# Mutating an antibody Fv against a DUF1992 protein

The target is a DUF1992 domain-containing protein from an Acidimicrobiia bacterium.

Target sequence: MPRPSDDFIEKAITDAIDAGEFSGLPGEGEPIAGLGDSYDPAWWAKSKIQKERAHDREMAVREDLPGLLRRAFAADTEGEAATRFSAINATLAAAAIPRLDEEALLDKWRRAQRP

Starting heavy chain (HC) and light chain (LC), each numbered sequentially: VH: QVQLVQSGAEVKKPGSSVKVSCKASGGTLSSLNFGWVRQAPGQGLEWVGSVSTTRGTANYARKFQGRVTITADKSSNIAYMELTSLRFEDTAVYYCARANFRHGLIKGEIEGIDLDVWGQGTTVTVSS VL: QSALTQPPSASGSPGQSVTISCTGTYNDIGGGKDVSWYQQHAGKVPKLMIFEDGRRSSGVPDRFSGSKSGNTASLTVSGLQAEDEADYYCSSWDNSLKALVFGGGTKLTVL

Here is the predicted structure of the unmutated complex.
């Protein structure tokens, strides 16, 4: 049978993911296009390829995120949990996704250790 | 903890179709991804495909392409696998499972999938 | 057809160690893809034991260990116990097939 703390952990994971989705709202960080003095026909193709690659990296990280969080919450010690939460934020930063609140996550890990 | 409860056993004729459901429970599950694995009598495990609620897309093993549709209803936390043009060799237990994806740094290629929560299985028998 | 090769059976006496091999190709295990191991008792659903080559799933005793070298992954069960009698399957992502592939399974018998 699942324990109550298991349901607590799954909700914490879902809430963390939902918070990250808000910070990814459309238009955030869009580049200013067309500032050059000369026309480059390939510029539009290069810009589109860069946007597609960035989107692919973001979606891959977001797809991985639930499993990464589950593994962090499964840590046996606070030090291990803190290290894993920090590594998750490094992964998010590399994909230009806003960071999760590590201290809030670590507090939730501590609470999940109590029956 | 997430629990996966599947629909009941099915007896089907060759040429028909079957739709198996998998209901996830355990809080808000907007981050849940599903894999489908089947096991014929006395045989090993075989990948059917997956659906990512993150991407909203499905992936199918080549063997099943064109005959299988895998979907998920995020609002009800139910995933479905529908297999059409059933054959005798499709007789198997069909499992849903929670899929945890891992991608590499290069172009988001999949490095692995692990299946850490399994449904009880749905027996599909194709018989004339 | 299985893309990963496992021995069909393995056996050991209580307290001994048994190693089950899982051999793939450069498209899966040899390409650095994660190996997972699943245990299935007769009539039961599979259970994840090992993921990411050697990481134990929650609640799995430390007498289960996994490793990988080249195209071959290994599951070692030390301190063999009666409840370890089950079928064991390895899995890996296959980059050519774009699918998860499983080994044919190994029936572990405790003598």

Every structure here is computed, so read each effect on binding as a prediction rather than a measurement.

## 1. HC S31→T/N100→I

HC S31 rests against target P66, while HC N100 touches target G67 and hydrogen-bonds to R70. Does S31→T/N100→I help or harm binding?

Result: It harms predicted binding severely, leaving no reliable placement on the target. Isoleucine's side chain cannot hydrogen-bond to R70, a possible cause, though either mutation could be responsible. The starting design remains the reference, the best so far.

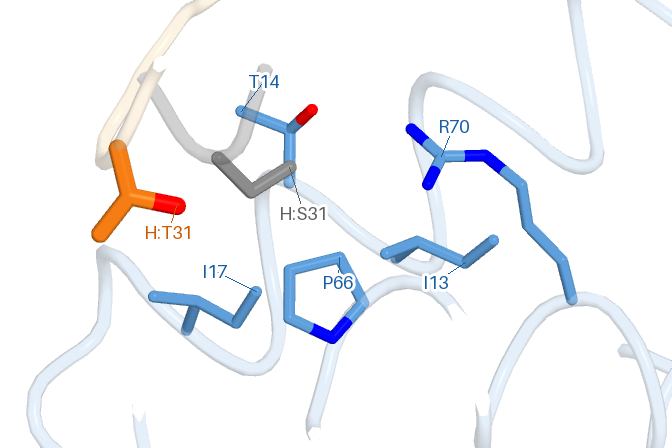
HC S31→T near target P66 and R70, with the old side chain gray, the new one orange and target residues blue. Throughout, dashed lines are the polar contacts of just the one model drawn; some don't hold up in repeat predictions, and the text doesn't count them.

## 2. HC S31→I/T54→A

HC S31 touches target P66, and HC T54 lies against target R62 and E63. How does binding shift, if at all, with S31→I/T54→A?

Result: Predicted binding shifts upward, and this variant becomes the reference. I31 makes no stable contact, and A54 keeps only R62, so the contacts do not explain the gain.

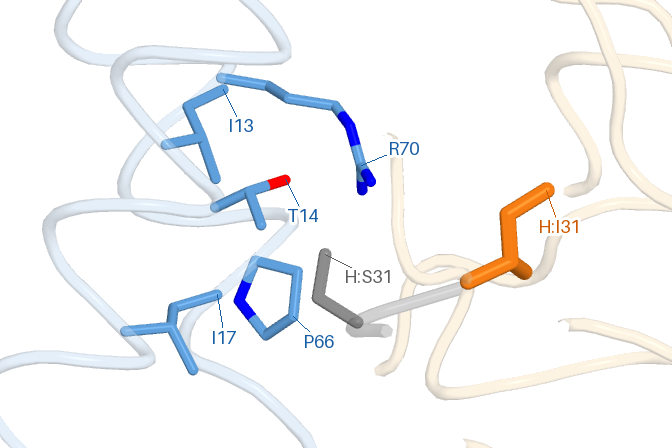
HC S31→I beside target I13, T14, I17, P66 and R70.

## 3. HC N33→D/R55→Y

HC N33 hydrogen-bonds to the backbone of target E63. HC R55 forms a salt bridge with that glutamate and touches target M59. Would N33→D/R55→Y compromise the binder's hold?

Result: Yes, the predicted hold is far weaker. No dependable complex emerges, perhaps because the pair removes a positive charge and adds a negative one near E63.

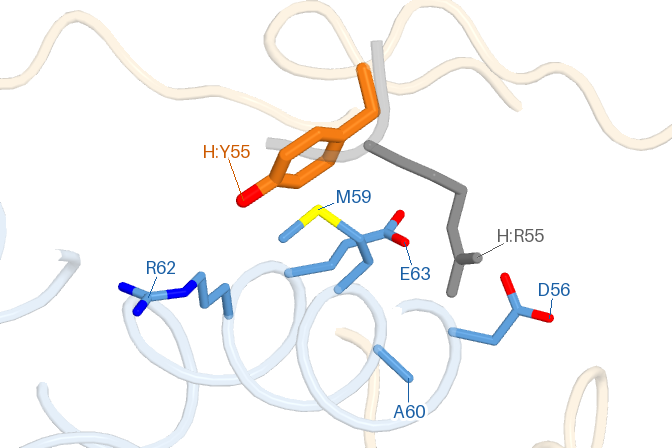
HC R55→Y with target M59, R62 and E63.

## 4. HC N33→E

Here HC N33, the CDR-H1 partner of target E63's backbone, changes alone. What is the verdict on N33→E: tighter, looser or the same?

Result: Much looser, by prediction, with no trustworthy pose. Glutamate cannot donate a side-chain hydrogen bond as asparagine can, and it probably repels E63.

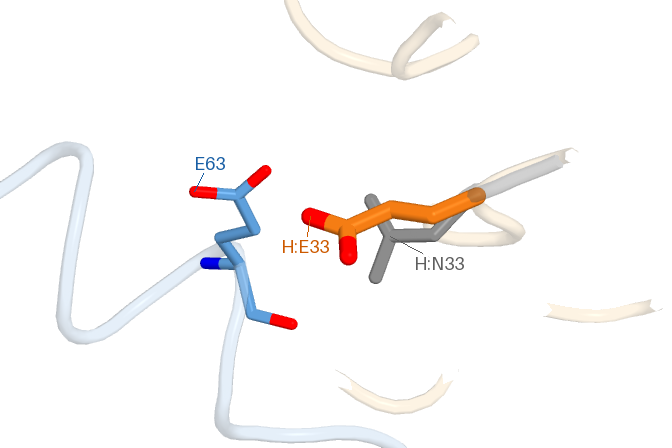
HC N33→E, overlaid on the reference pose beside target E63.

## 5. HC F101→V

HC F101, in CDR-H3, leans on target E63. Would F101→V make the binder better?

Result: Probably not; modelled binding is far worse, and the binder's position becomes uncertain. A small, branched valine may fail to fill the ring's space or support the loop.

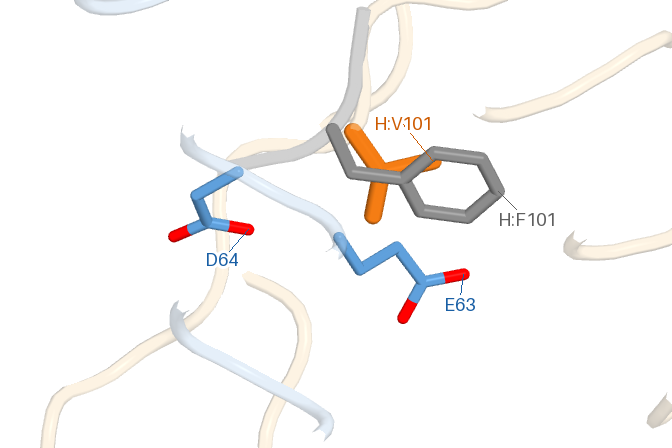
HC F101→V, superimposed on the reference pose near target E63.

## 6. HC N100→E/F101→H

HC N100 meets target G67 and R70, and HC F101 meets target E63. Does N100→E/F101→H hold the target more firmly than the reference does?

Result: No, about as firmly in the prediction, so the reference stands. E100 forms a salt bridge with R70 and hydrogen-bonds to G67's backbone, while H101 only grazes target E63 and D64. HC T28 and S30 gain contacts with target T14, but HC N33 loses its bond to E63. Gains and losses may cancel.

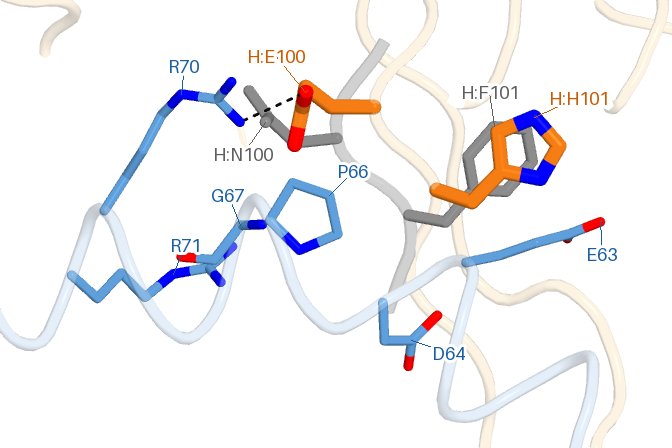
HC N100→E/F101→H among target E63, D64, G67 and R70.

## 7. HC A54→W

HC A54, in CDR-H2, touches target R62. Does A54→W help or harm?

Result: Neither, really; computed binding is about level, and alanine stays. Tryptophan reaches target M59 as well as R62, while HC Q1 loses a hydrogen bond to target D7. Extra bulk here seems tolerated but unrewarded.

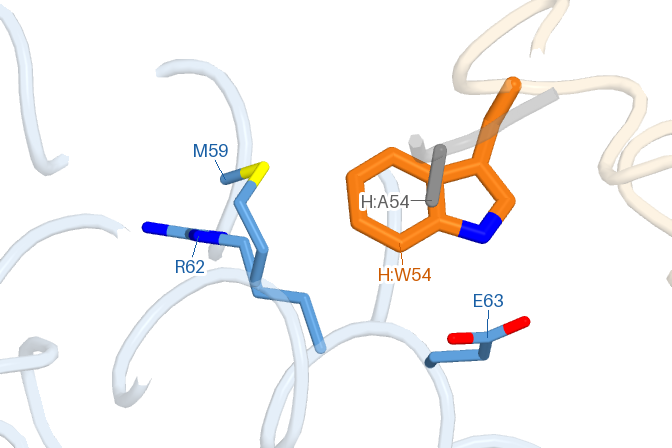
HC A54→W near target M59, R62 and E63, with the old binder laid onto the new pose.

## 8. HC R102→F

HC R102, in CDR-H3, only brushes target D64. Which way, if any, does R102→F move binding?

Result: Upward, in the prediction, making this the new reference. F102 settles against target G67, L68 and R71, and LC D34 gains a salt bridge with R71. The ring probably suits this helical surface, and removing a positive charge near R71 may also help.

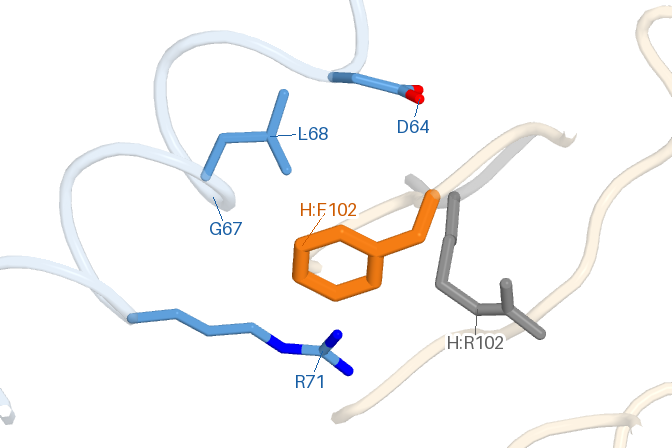
HC R102→F with target D64, G67, L68 and R71.

## 9. HC I31→D

In the current reference, HC I31 rests on target P66. Is I31→D likely to compromise the hold?

Result: Yes, a large loss is predicted, with no convincing pose. Aspartate may be costly to bury beside nonpolar proline, where uncharged serine and isoleucine are both accepted.

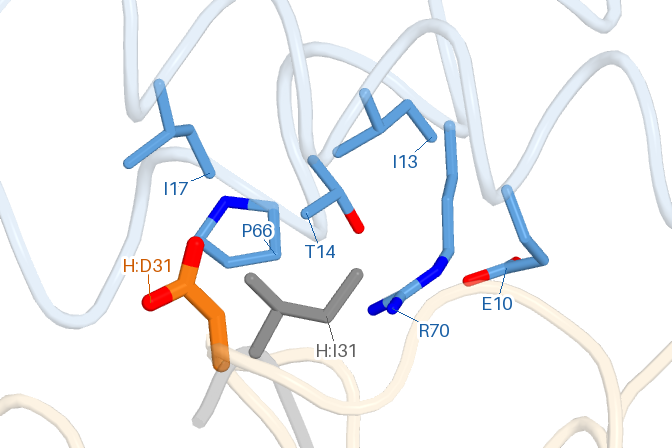
HC I31→D, overlaid on the reference pose near target E10, I17 and P66.

## 10. HC N100→W

HC N100 sits against target G67 and hydrogen-bonds to R70. Is binding tighter, looser or the same with N100→W?

Result: Far looser, as modelled, and no clear binding arrangement appears. Tryptophan probably crowds this close approach to the helix and sacrifices the bond to R70.

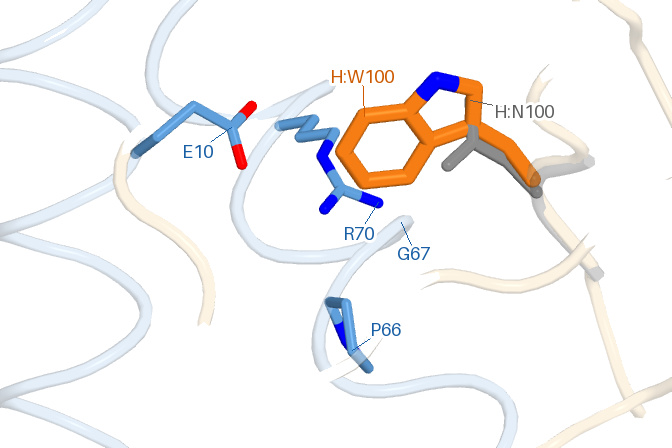
HC N100→W, placed on the reference pose beside target G67 and R70.

## 11. HC I31→D/N100→K

HC I31 contacts target P66, and HC N100 contacts target G67 and R70. Would I31→D/N100→K improve the binder?

Result: Probably not; predicted binding is far worse, and the pose is unresolved. Lysine might repel R70, but I31→D causes a large loss alone, so lysine's share is unknown.

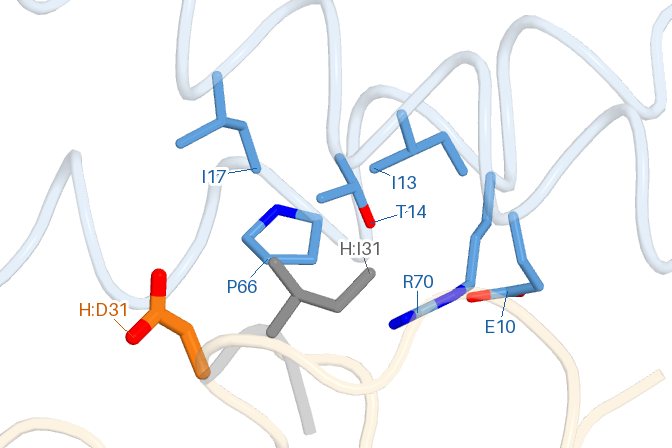
HC I31→D, superimposed on the reference pose near target P66 and R70.

## 12. HC I31→S/N100→D

Again HC I31 starts against target P66, with HC N100 bonded to target R70. Does I31→S/N100→D leave the target more firmly bound?

Result: No, less firmly, the prediction says. D100 keeps target G67 and forms a salt bridge with R70, but S31 merely skims target I17 and P66. LC R55 also loses its hydrogen bond to target R71's backbone. Reduced packing at position 31 may contribute, though neither mutation is tested alone.

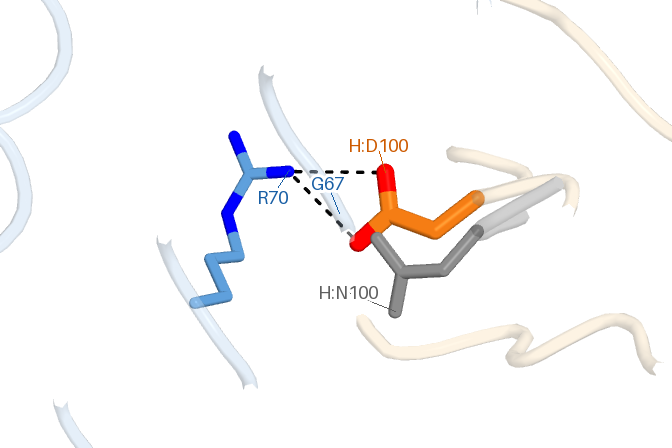
HC N100→D beside target G67 and R70.

## 13. HC S52→Y/LC E52→W

HC S52 touches and hydrogen-bonds to target E63. LC E52 lies against target R71 and forms salt bridges with it and R84. Does this pair of aromatic replacements help or harm?

Result: It greatly harms predicted binding, and no credible complex forms. Tryptophan cannot keep the salt bridges, and tyrosine may crowd E63; either could account for the loss.

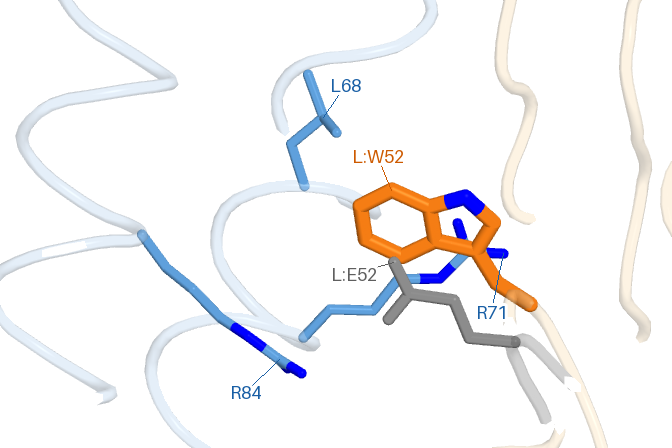
LC E52→W with target L68, R71 and R84.

## 14. HC D116→A

HC D116, in CDR-H3, makes only marginal contact with target R70. Does binding shift with D116→A?

Result: Computed binding shifts sharply downward, without a settled pose. So slight a contact does not explain this. The aspartate may shape the loop or offset the positive charges of HC R98 and target R70.

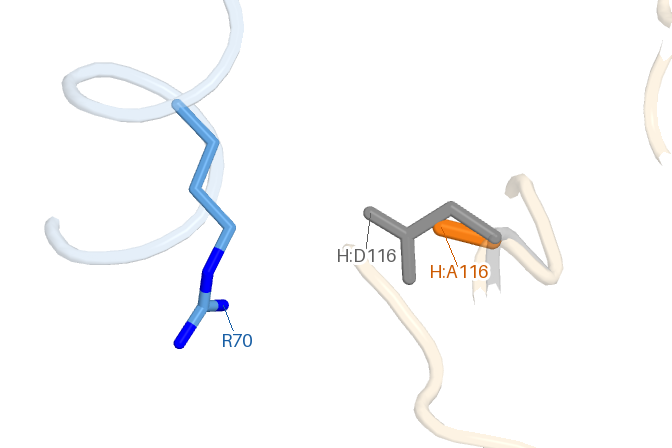
HC D116→A, overlaid on the reference pose near target R70.

## 15. HC S52→R/LC F51→A

HC S52 hydrogen-bonds to target E63, and framework residue LC F51 presses against target R71. Would these two mutations compromise the hold?

Result: Yes, the expected hold is much weaker. HC R52 gains a salt bridge with E63, but LC A51 scarcely reaches R71, and HC F101 loses contact with E63. The missing ring, the bulky arginine or both may be responsible.

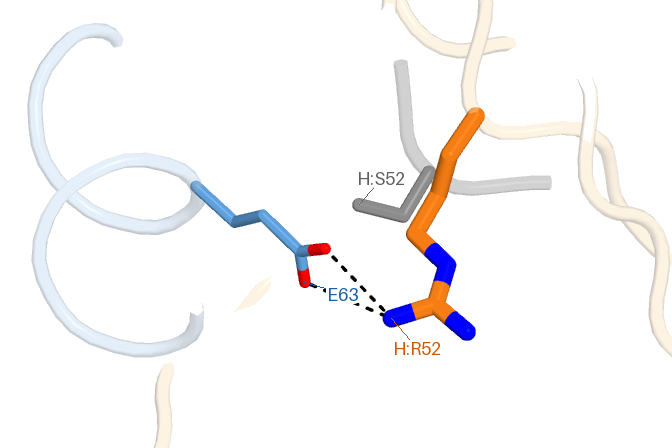
HC S52→R beside target E63.

## 16. HC N100→D/LC R55→K

HC N100 contacts target G67 and R70. LC R55, in CDR-L2, bonds to target R71's backbone and pairs with E80, while lying against the like-charged R84. What is the verdict on changing both: tighter, looser or the same?

Result: Tighter, by prediction, and both mutations enter the reference. D100 keeps G67 and forms a salt bridge with R70. K55 pairs with target D76 and E80 and no longer contacts R84, while LC F51 gains target A74. Better charge matching is a plausible reason, but neither mutation can claim sole credit.

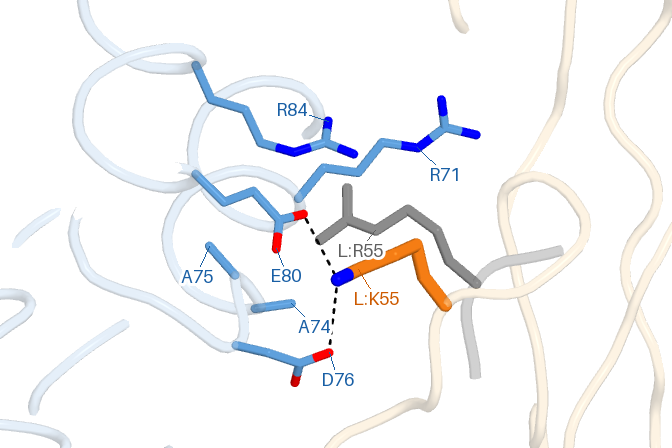
LC R55→K among target R71, D76, E80 and R84.

## 17. HC S30→R/H103→F

HC S30 now hydrogen-bonds to target R70. HC H103 rests on target D64, bonding through both backbone and side chain. Would S30→R/H103→F make a better binder?

Result: Probably not; predicted binding is worse, and the reference stays. The pose shifts, R30 finds no lasting partner, and F103 hardly meets D64. Lost hydrogen bonds at either site probably matter.

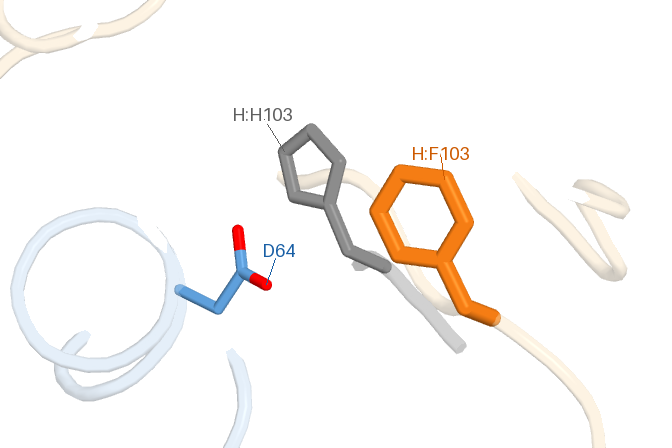
HC H103→F beside target D64.

## The final design and what the target favors

Variant 16 is the best overall, with far better predicted binding than the start. It carries HC S31→I/T54→A/N100→D/R102→F and LC R55→K.

Final sequence: VH: QVQLVQSGAEVKKPGSSVKVSCKASGGTLSILNFGWVRQAPGQGLEWVGSVSTARGTANYARKFQGRVTITADKSSNIAYMELTSLRFEDTAVYYCARADFFHGLIKGEIEGIDLDVWGQGTTVTVSS VL: QSALTQPPSASGSPGQSVTISCTGTYNDIGGGKDVSWYQQHAGKVPKLMIFEDGKRSSGVPDRFSGSKSGNTASLTVSGLQAEDEADYYCSSWDNSLKALVFGGGTKLTVL

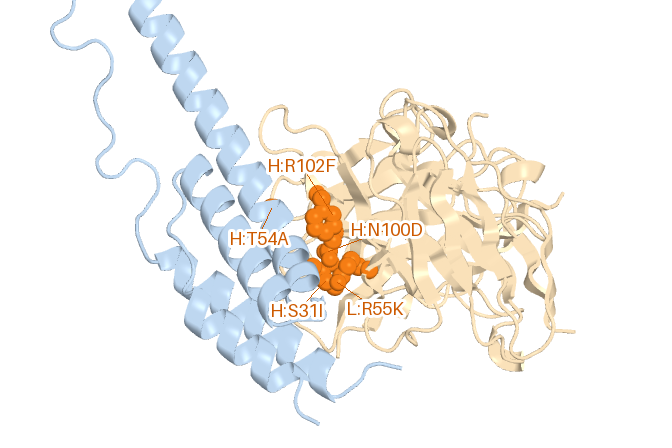
The final complex, with the target pale blue, the binder pale orange and side chains that differ from the start as orange spheres.

The predictions favor matching the target's charges patch by patch. Acidic side chains face its arginines: HC D100 meets R70, HC D114 and LC D34 meet R71, and LC E52 spans R71 and R84. Basic side chains face its acids: HC R55 meets E63, HC R98 meets E10, and LC K55 meets D76 and E80.

They also favor aromatic rings against target R71, at HC 102 and probably LC 51, and appear to prefer hydrogen-bonding side chains at HC 30 and 103. HC 54 accepts small or large residues. The changes to avoid, on these predictions, are acids at HC 31 or 33, tryptophan at HC 100, valine at HC 101, and loss of HC D116, however minor its direct contact looks.